Designing an antibody Fv against the phosphocarrier protein HPr

The surface this antibody covers, on HPr from Eubacteriales, is a largely hydrophobic helical patch, with strand residues along one edge and polar residues along another.

Target sequence: MSQIRIKLNETADVREFVKAAEKCDFDVDICYGSAMVDAKSILGIISLGLAKILTVQCHGENKDFVREISKFAVA

Starting design: VH: EVQLVESGGGVVQPGGSLRLSCAVSGFTFSKYTMHWVRQAPGKGLDWVSLISSNGRNKYYADSVKGRFTISRDSSKNSLYLQMNSLRTEDTALYYCAKILVEGLPRPLYIFDIWGQGTMVTVSS VL: DIQMTQSPSSLSASVGDRVTITCRASQSGGILVNWYQQKPGKAPKLLIYVNFLLQSGVPSRFSGSGSGTDFTLTISSLQPEDFATYYCQQANPLPVTFGPGTKVDIK

Predicted complex (target, then binder):
């Protein structure tokens, strides 16, 4: 399981992120504090909040996914 | 097909009581938070109350607190609103409504299905 | 409590016109807005939720946008069946609050 920290500032970012996550054939979770949602759920992610630092938890490996979401990554 | 059918409306004098019902079909009633929303004739929409899917959490608009009681019975697929100490300003068409999605870390009150409403008239 | 306002309160427009309705929340901080259409004698119908998502079965001429305290519903090409009153509603927190409505008349 790998973890990536991201920030999604606008609703368009959420749409793009979800499209990338949907290409994974494994579960992807996204967390804020103790809250966890399916990274393939637009409503789930929006309910966590825009412009928050979120943690992406991959239950598999997909190099294309990591590359696609790197634009949202935080240092 | 998803349906919400309200009943129990009528004409009552101030201080009176009514019990509204909402019969639910077409989805798993026990999984969803349910709401009452009302609309006075010629006026806008006014949120009244909600009850959580398991029935344990109930919230009310300030204008109805202490007078109205929301309840549900999952075995009968029914939502209820007991209205006591009715006032003329409670005159409205009362809708029941279902939220679109449950289980979010922050609830989102999105009403995807509404009934056609039941009319409550409070007049002396 | 969050108050929702709408402008205009009413409008008249011709078939084919672009119509924009605005909604403003009294507070900022992650406000998300739903939009409903209500025709005379009918229950409200969900059009747009969480600012921009189109409900199933709603024509693509309807769209939503906004952030902070300012939100819009746009009808890109008004149709005769769009005669209705439109309400915005903030999705969280409690108590749930609606805007006062915008009546759209087709002329």
């Amino acid at each position: 399981m790998s973890q990536i920290r991201i920030k999604l500032n606008e609703t368009a970012d959420v749409r793009e992120f979800v499209k990338a996550a949907e290409k994974c054939d494994f579960d992807v979770d996204i967390c804020y504090g103790s809250a966890m949602v399916d990274a393939k759920s637009i409503l789930g992610i929006i309910s966590l909040g825009l412009a928050k630092i979120l943690t992406v938890q991959c239950h598999g490996e997909n190099k294309d996914f990591v590359r696609e979401i790197s634009k949202f990554a935080v240092a | 097909e998803v349906q919400l059918v309200e009943s129990g409306g009528g004409v009552v004098q101030p201080g009176g009581s009514l019990r509204l019902s909402c019969a639910v079909s077409g989805f798993t009633f026990s999984k969803y938070t349910m709401h009452w929303v009302r609309q006075a004739p010629g006026k806008g929409l006014d949120w009244v109350s909600l009850i959580s899917s398991n029935g344990r959490n109930k919230y009310y608009a300030d204008s109805v607190k202490g007078r109205f009681t929301i309840s549900r019975d999952s075995s009968k697929n029914s939502l209820y609103l007991q209205m006591n100490s009715l006032r003329t300003e409670d005159t409205a068409l009362y809708y029941c409504a279902k939220i679109l999605v449950e289980g979010l870390p922050r609830p989102l009150y999105i009403f995807d299905i509404w009934g056609q409403g039941t009319m409550v008239t409070v007049s002396s | 409590d969050i108050q929702m306002t709408q402008s205009p309160s009413s409008l008249s427009a011709s078939v084919g016109d672009r119509v924009t309705i605005t909604c403003r929340a009294s507070q900022s901080g992650g406000i998300l807005v739903n939009w409903y259409q209500q025709k005379p004698g009918k229950a409200p119908k969900l059009l747009i939720y969480v600012n921009f998502l189109l409900q199933s079965g709603v024509p693509s001429r309807f769209s939503g946008s906004g952030s902070g305290t300012d939100f819009t519903l746009t009808i890109s090409s008004l149709q005769p069946e769009d005669f209705a009153t439109y309400y915005c509603q903030q999705a969280n927190p409690l108590p749930v609050t609606f805007g006062p409505g915008t009546k759209v008349d087709i002329k």

Binder residues carry the prefix HC (heavy chain) or LC (light chain), and unprefixed residues belong to the target. Numbering runs sequentially along each chain rather than following an antibody convention.

At the start, CDR-H3 lies against A35, V37, L43, S47 and L48, while the light chain covers T11, R15, I42, L43 and I46. Each variant is built on and compared with the template, the best design so far. Every structure and every effect on binding here is computed, and none is measured.

1. HC L108 in CDR-H3 grazes L43 and S47, and LC L53 in CDR-L2 rests on I42. Would HC L108->W with LC L53->Y be predicted to mature affinity? Result: No, predicted affinity erodes sharply. The variant cannot be placed on the target with confidence. Two larger aromatic side chains may crowd the interface, but we cannot tell which is responsible.

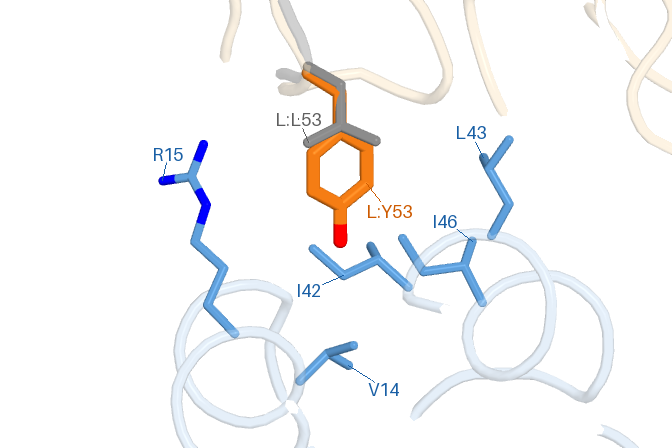
LC L53->Y near R15, I42 and L43, with the variant laid onto the earlier pose; the old side chain is gray, the new one orange and the target's residues blue. Here and below, any dashes link polar atoms that lie close in one sampled model; the description keeps to bonds found in a majority of the models.

2. HC L104, in CDR-H3, lies against S47. Does HC L104->Y reduce how well the binder is expected to hold the target? Result: No, the predicted hold is essentially unaffected. Tyrosine keeps S47 and extends over L43 and G44. There seems to be room for a ring here, though the wider contact brings no clear benefit.

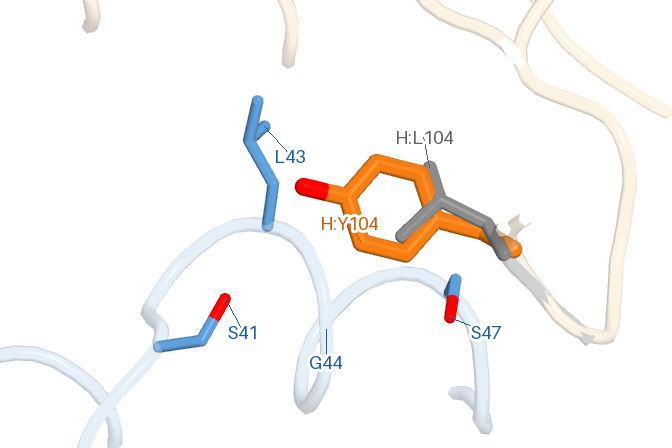
HC L104->Y with L43, G44 and S47.

3. In the same loop, HC P105 covers A35, V37 and L48, and HC I110 just brushes L43. How would you rate HC P105->Y with HC I110->T: helps, hurts, or neutral? Result: Neutral for predicted binding. Tyrosine keeps A35 and L48, trades V37 for Y32 and S47, and hydrogen-bonds to S47 through its backbone. Threonine has no lasting contact. Gains and losses may cancel, though neither mutation is tested alone.

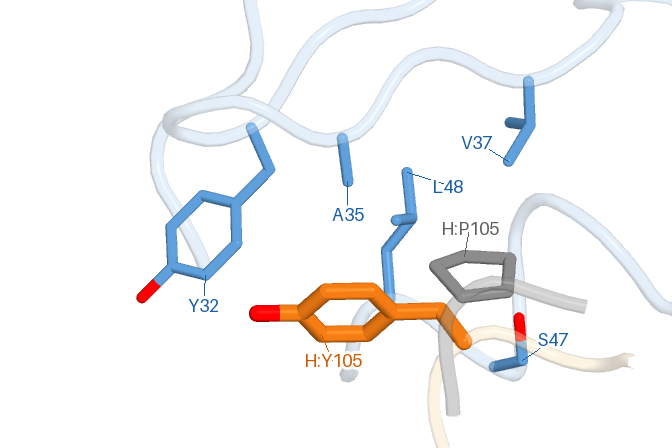
HC P105->Y with Y32, A35, V37, S47 and L48.

4. Return to LC L53, which sits on I42. Would LC L53->E count as an affinity-maturing change in the model? Result: No, predicted affinity stays flat. Glutamate still meets I42 and forms a salt bridge with R15, while the backbone of LC F52 gains a hydrogen bond to R15. An exposed salt bridge may only just repay the cost of taking water from its charges.

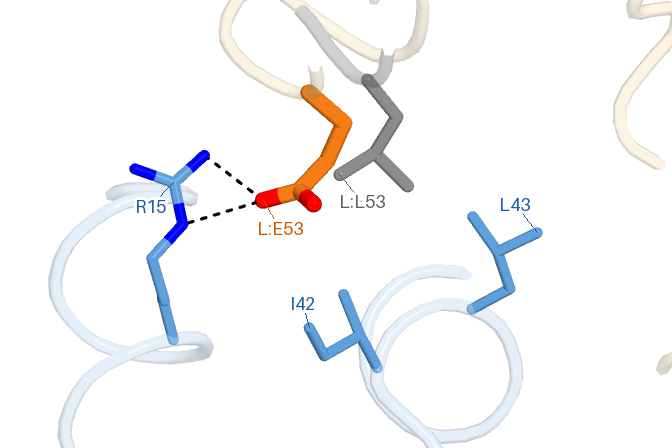
LC L53->E with R15, I42 and L43.

5. HC L104 touches S47, and LC F52 in CDR-L2 lies across T11, R15 and I46. Do HC L104->H and LC F52->Y together loosen the modelled hold? Result: Yes, the predicted hold is greatly reduced. No reliable pose emerges. Both mutations bring polar groups toward a largely nonpolar surface, which could be costly, but their effects cannot be separated.

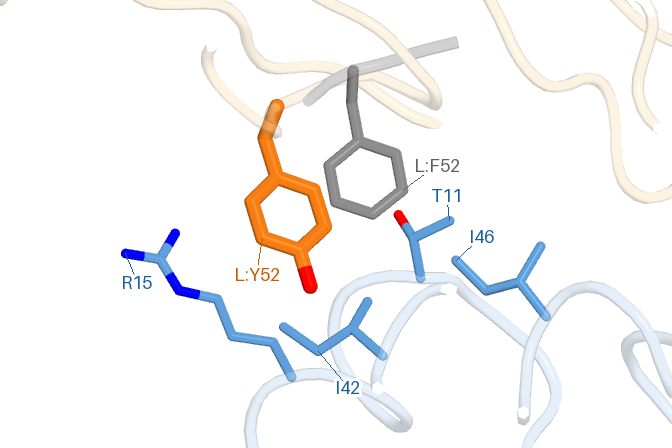
LC F52->Y with T11, R15, I42 and I46.

6. Neither HC I99 in CDR-H3 nor LC I31 in CDR-L1 makes steady contact with the target. Rate HC I99->E with LC I31->L: helps, hurts, or neutral? Result: It helps predicted binding, and the variant becomes the template. The new residues make no steady contact either, but HC R106 now hydrogen-bonds to the backbones of I46 and S47, and HC L108 settles onto L43. One or both mutations may act indirectly, by shifting how the loops sit.

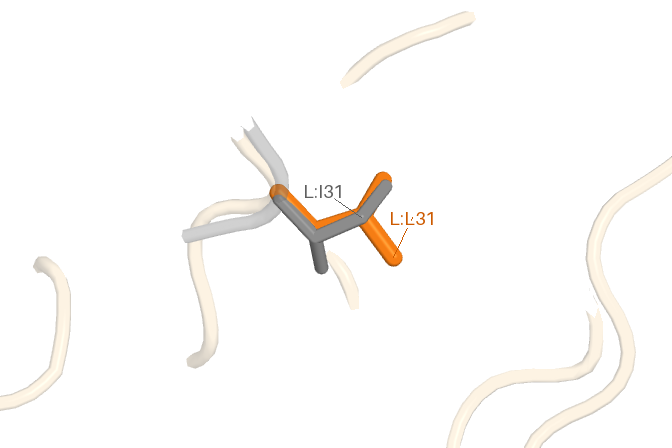
LC I31->L, with the old binder laid onto the new pose and no target residue close enough to draw.

7. HC G103, in CDR-H3, has no lasting contact with the target. Is HC G103->D expected to mature affinity? Result: No, computed affinity stays about level. Aspartate also stays clear of the target, and HC R106 loses its hydrogen bond to the S47 backbone. The loop apparently tolerates a side chain here, and that bond seems dispensable.

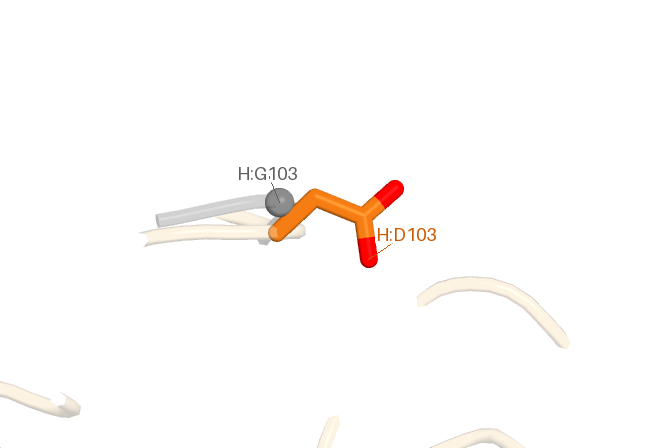
HC G103->D, with no target residue close enough to draw.

8. LC L32, in CDR-L1, presses on I46. Does LC L32->P weaken the predicted hold? Result: No, the modelled hold becomes firmer, and this is the new template. Proline keeps the I46 contact, while HC R106 loses its hydrogen bond to the I46 backbone. The contacts do not explain the gain. Proline restricts the backbone, so it may steady CDR-L1 while still offering a nonpolar face.

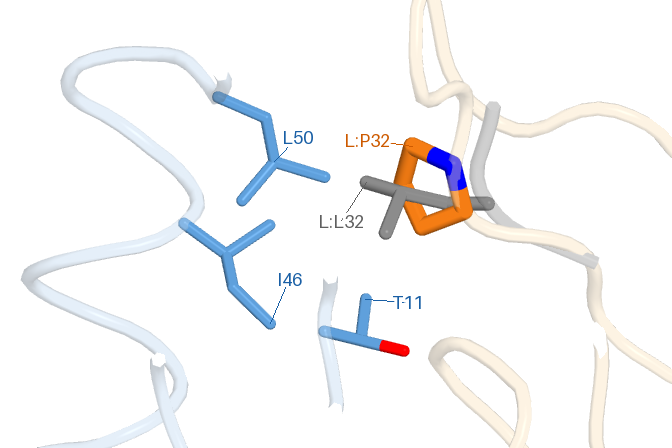
LC L32->P with T11, I46 and L50.

9. HC L104 still lies against S47 in this template. Does HC L104->Y now help, hurt, or make no difference? Result: It is again neutral in the prediction. Tyrosine covers L43, G44 and S47 as before. HC V101 leaves L43, and HC R106 comes close to the target's K52, a like charge. In both settings the ring is accommodated without evident advantage.

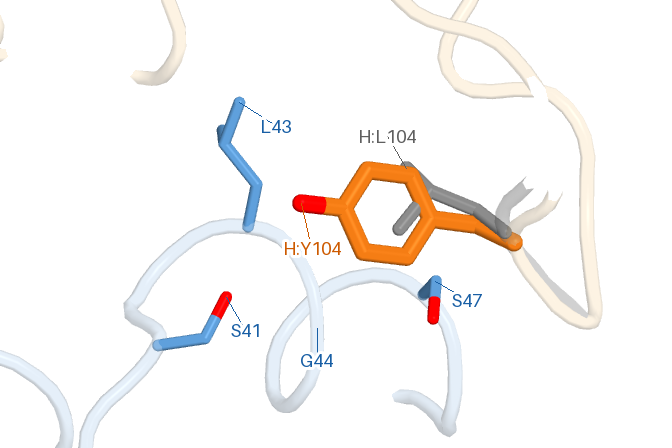
HC L104->Y with S41, L43, G44 and S47.

10. LC L53 remains on I42. Would LC L53->Y, on its own, be predicted to mature affinity? Result: No, it erodes predicted affinity. Tyrosine touches both R15 and I42, but its neighbour LC F52 gives up I42 and picks up A12. A bulky ring may displace the phenylalanine where the slimmer leucine and glutamate do not. This could also have contributed in variant 1.

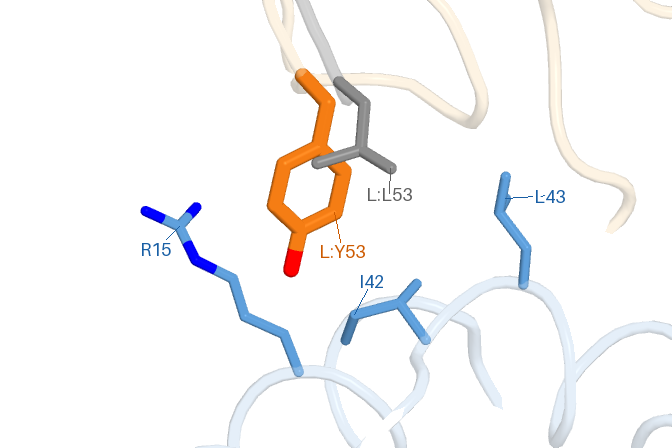
LC L53->Y with R15, I42 and L43.

11. HC L108 now covers L43, I46 and S47, and LC V50 in CDR-L2 meets L43 and I46. Do HC L108->F and LC V50->T reduce the expected hold? Result: Yes, the predicted hold is much reduced. Phenylalanine loses S47 and threonine loses L43. HC R106 drops its bond to the S47 backbone and approaches the positive K52. Either a rigid ring or a hydroxyl could upset this hydrophobic centre. Both variants with an aromatic at HC 108 fare badly, but each carries a second mutation.

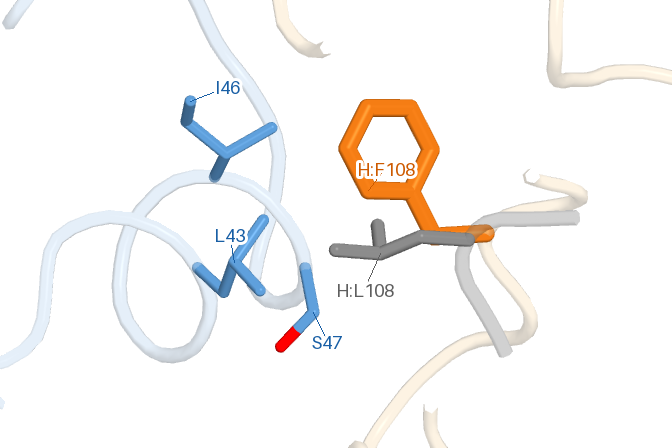
HC L108->F with L43, I46 and S47.

12. LC P93, in CDR-L3, makes no steady contact with the target. Rate LC P93->V: helps, hurts, or neutral? Result: It helps predicted binding and is carried forward in the template. Valine stays off the target too, but in the framework LC S67 now lies against E10 and the backbone of LC G68 hydrogen-bonds to it. HC V101 leaves L43, and HC R106 loses its bond to the S47 backbone. Freeing CDR-L3 from the proline may let the light chain settle toward E10.

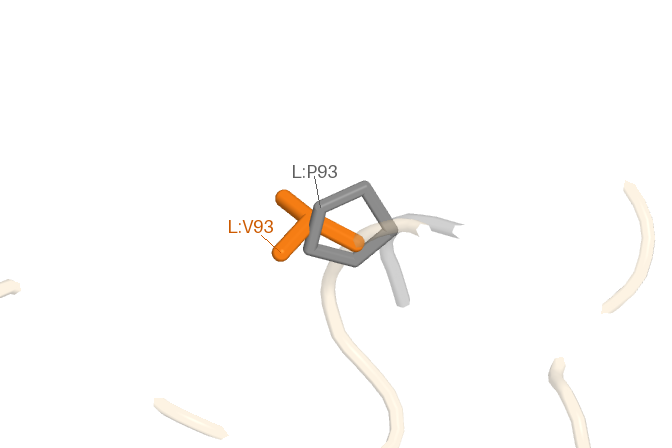
LC P93->V, with no target residue close enough to draw.

13. HC L104 now touches L43 as well as S47. Would HC L104->I be an affinity-maturing change in the model? Result: No, predicted affinity falls steeply. Isoleucine keeps no steady contact with the target. Since tyrosine is tolerated in earlier templates, shape is a likelier cause than size: isoleucine branches right beside the backbone, which may disturb the loop.

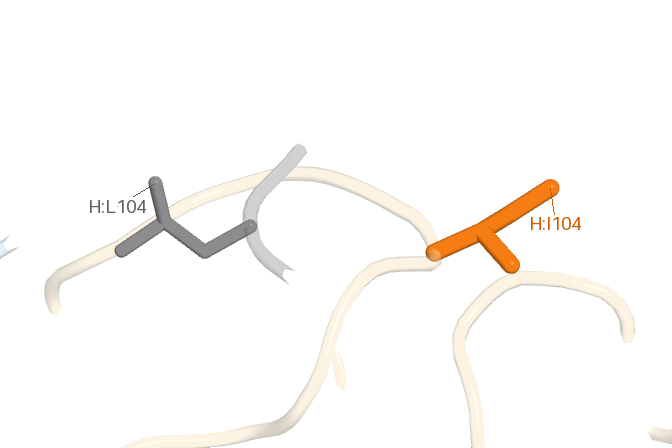
HC L104->I, with the old binder laid onto the new pose and no target residue close enough to draw.

14. HC R106 in CDR-H3 rests on S47, and LC N51 in CDR-L2 both lies against T11 and hydrogen-bonds to it. Do HC R106->V and LC N51->Q loosen the computed hold? Result: Yes, the predicted hold is far weaker. Glutamine preserves both interactions with T11, whereas the short valine hardly reaches S47. That casts suspicion on losing the arginine, although the longer glutamine could also strain the fit.

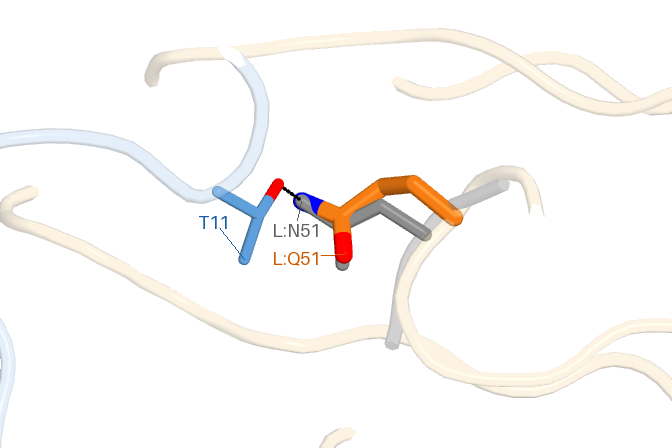
LC N51->Q with T11.

15. LC G30, in CDR-L1, lightly brushes N9, E10 and L50. Where do you place LC G30->N: helps, hurts, or neutral? Result: It hurts predicted binding. Asparagine sits against N9 and L50, and HC R106 regains its bond to the S47 backbone, but LC S67 and LC G68 both lose E10. A side chain here may push the light chain away from that target loop.

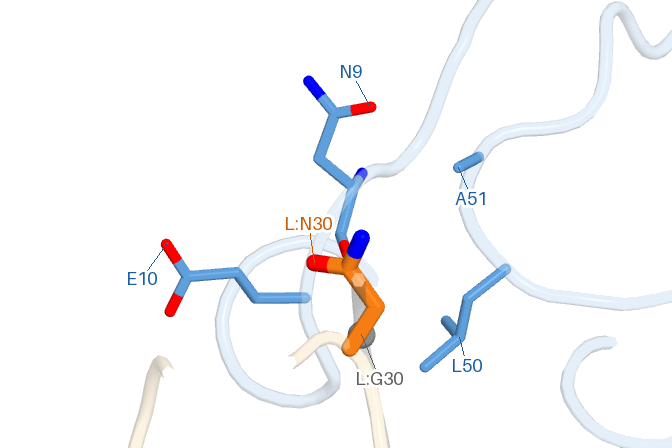
LC G30->N with N9, E10 and L50.

16. Next door, LC L31 only skims T11 and L50. Is LC L31->Q expected to mature affinity? Result: No, predicted affinity is about unchanged. Glutamine hydrogen-bonds to E10 and lies against L50, while LC V50 exchanges L43 for T11. The polar gain at the rim may be offset by poorer packing at the centre.

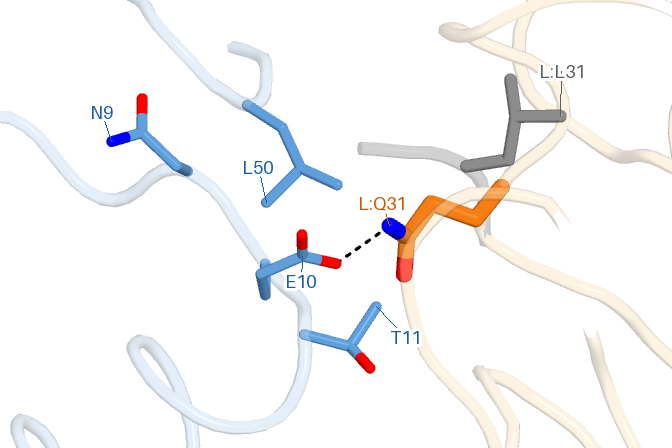
LC L31->Q with N9, E10, T11 and L50.

17. LC F52 lies across T11, R15 and I42. Does LC F52->R reduce the modelled hold? Result: Yes, the predicted hold is greatly reduced. Arginine keeps only R15, placing two positive charges together. LC G30 gains a backbone-to-backbone hydrogen bond with T11, and LC P32 moves from I46 to T11, but LC V50 loses L43 and LC N51 no longer packs against T11. Repulsion and the loss of a nonpolar ring probably both unsettle the light chain.

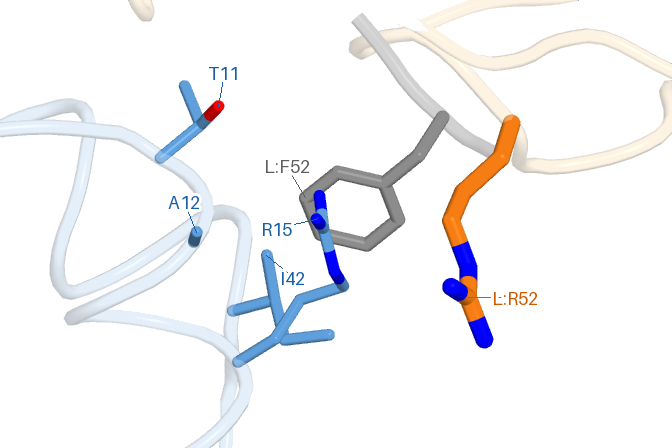
LC F52->R with T11, R15 and I42.

The best design overall is variant 12, which carries HC I99->E, LC I31->L, LC L32->P and LC P93->V. It is predicted to bind far better than the starting design, with a confidently modelled interface.

Final design: VH: EVQLVESGGGVVQPGGSLRLSCAVSGFTFSKYTMHWVRQAPGKGLDWVSLISSNGRNKYYADSVKGRFTISRDSSKNSLYLQMNSLRTEDTALYYCAKELVEGLPRPLYIFDIWGQGTMVTVSS VL: DIQMTQSPSSLSASVGDRVTITCRASQSGGLPVNWYQQKPGKAPKLLIYVNFLLQSGVPSRFSGSGSGTDFTLTISSLQPEDFATYYCQQANVLPVTFGPGTKVDIK

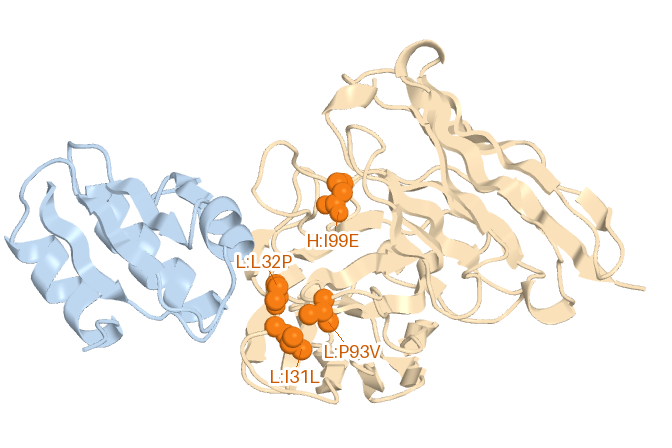
The whole final complex, with the target pale blue, the binder pale orange and the side chains that differ from the start as orange spheres.

What does this target want from a binder? The predictions favor compact nonpolar side chains over the helix bearing I42, L43, I46 and S47. Leucines at HC 104 and HC 108, proline at LC 32, valine at LC 50 and leucine at LC 53 provide these, with LC Y49 also on L43. HC P105 covers A35 and V37, and the long HC R106 reaches S47. On the polar side, the predictions favor phenylalanine at LC 52 across T11, R15 and I42, a hydrogen-bonding residue at LC 51 for T11, and glycine at LC 30, which seems to let LC S67 and LC G68 reach E10.

They argue against a positive charge beside R15, isoleucine at HC 104, tyrosine at LC 53 and asparagine at LC 30. Aromatics at HC 108, threonine at LC 50 and valine at HC 106 are suspect, though seen only in pairs. Extra hydrogen bonds or a salt bridge do not reliably improve predicted binding. The computed gains come from loop mutations that add no steady contact of their own, so look also at the residues that may position the contacting ones.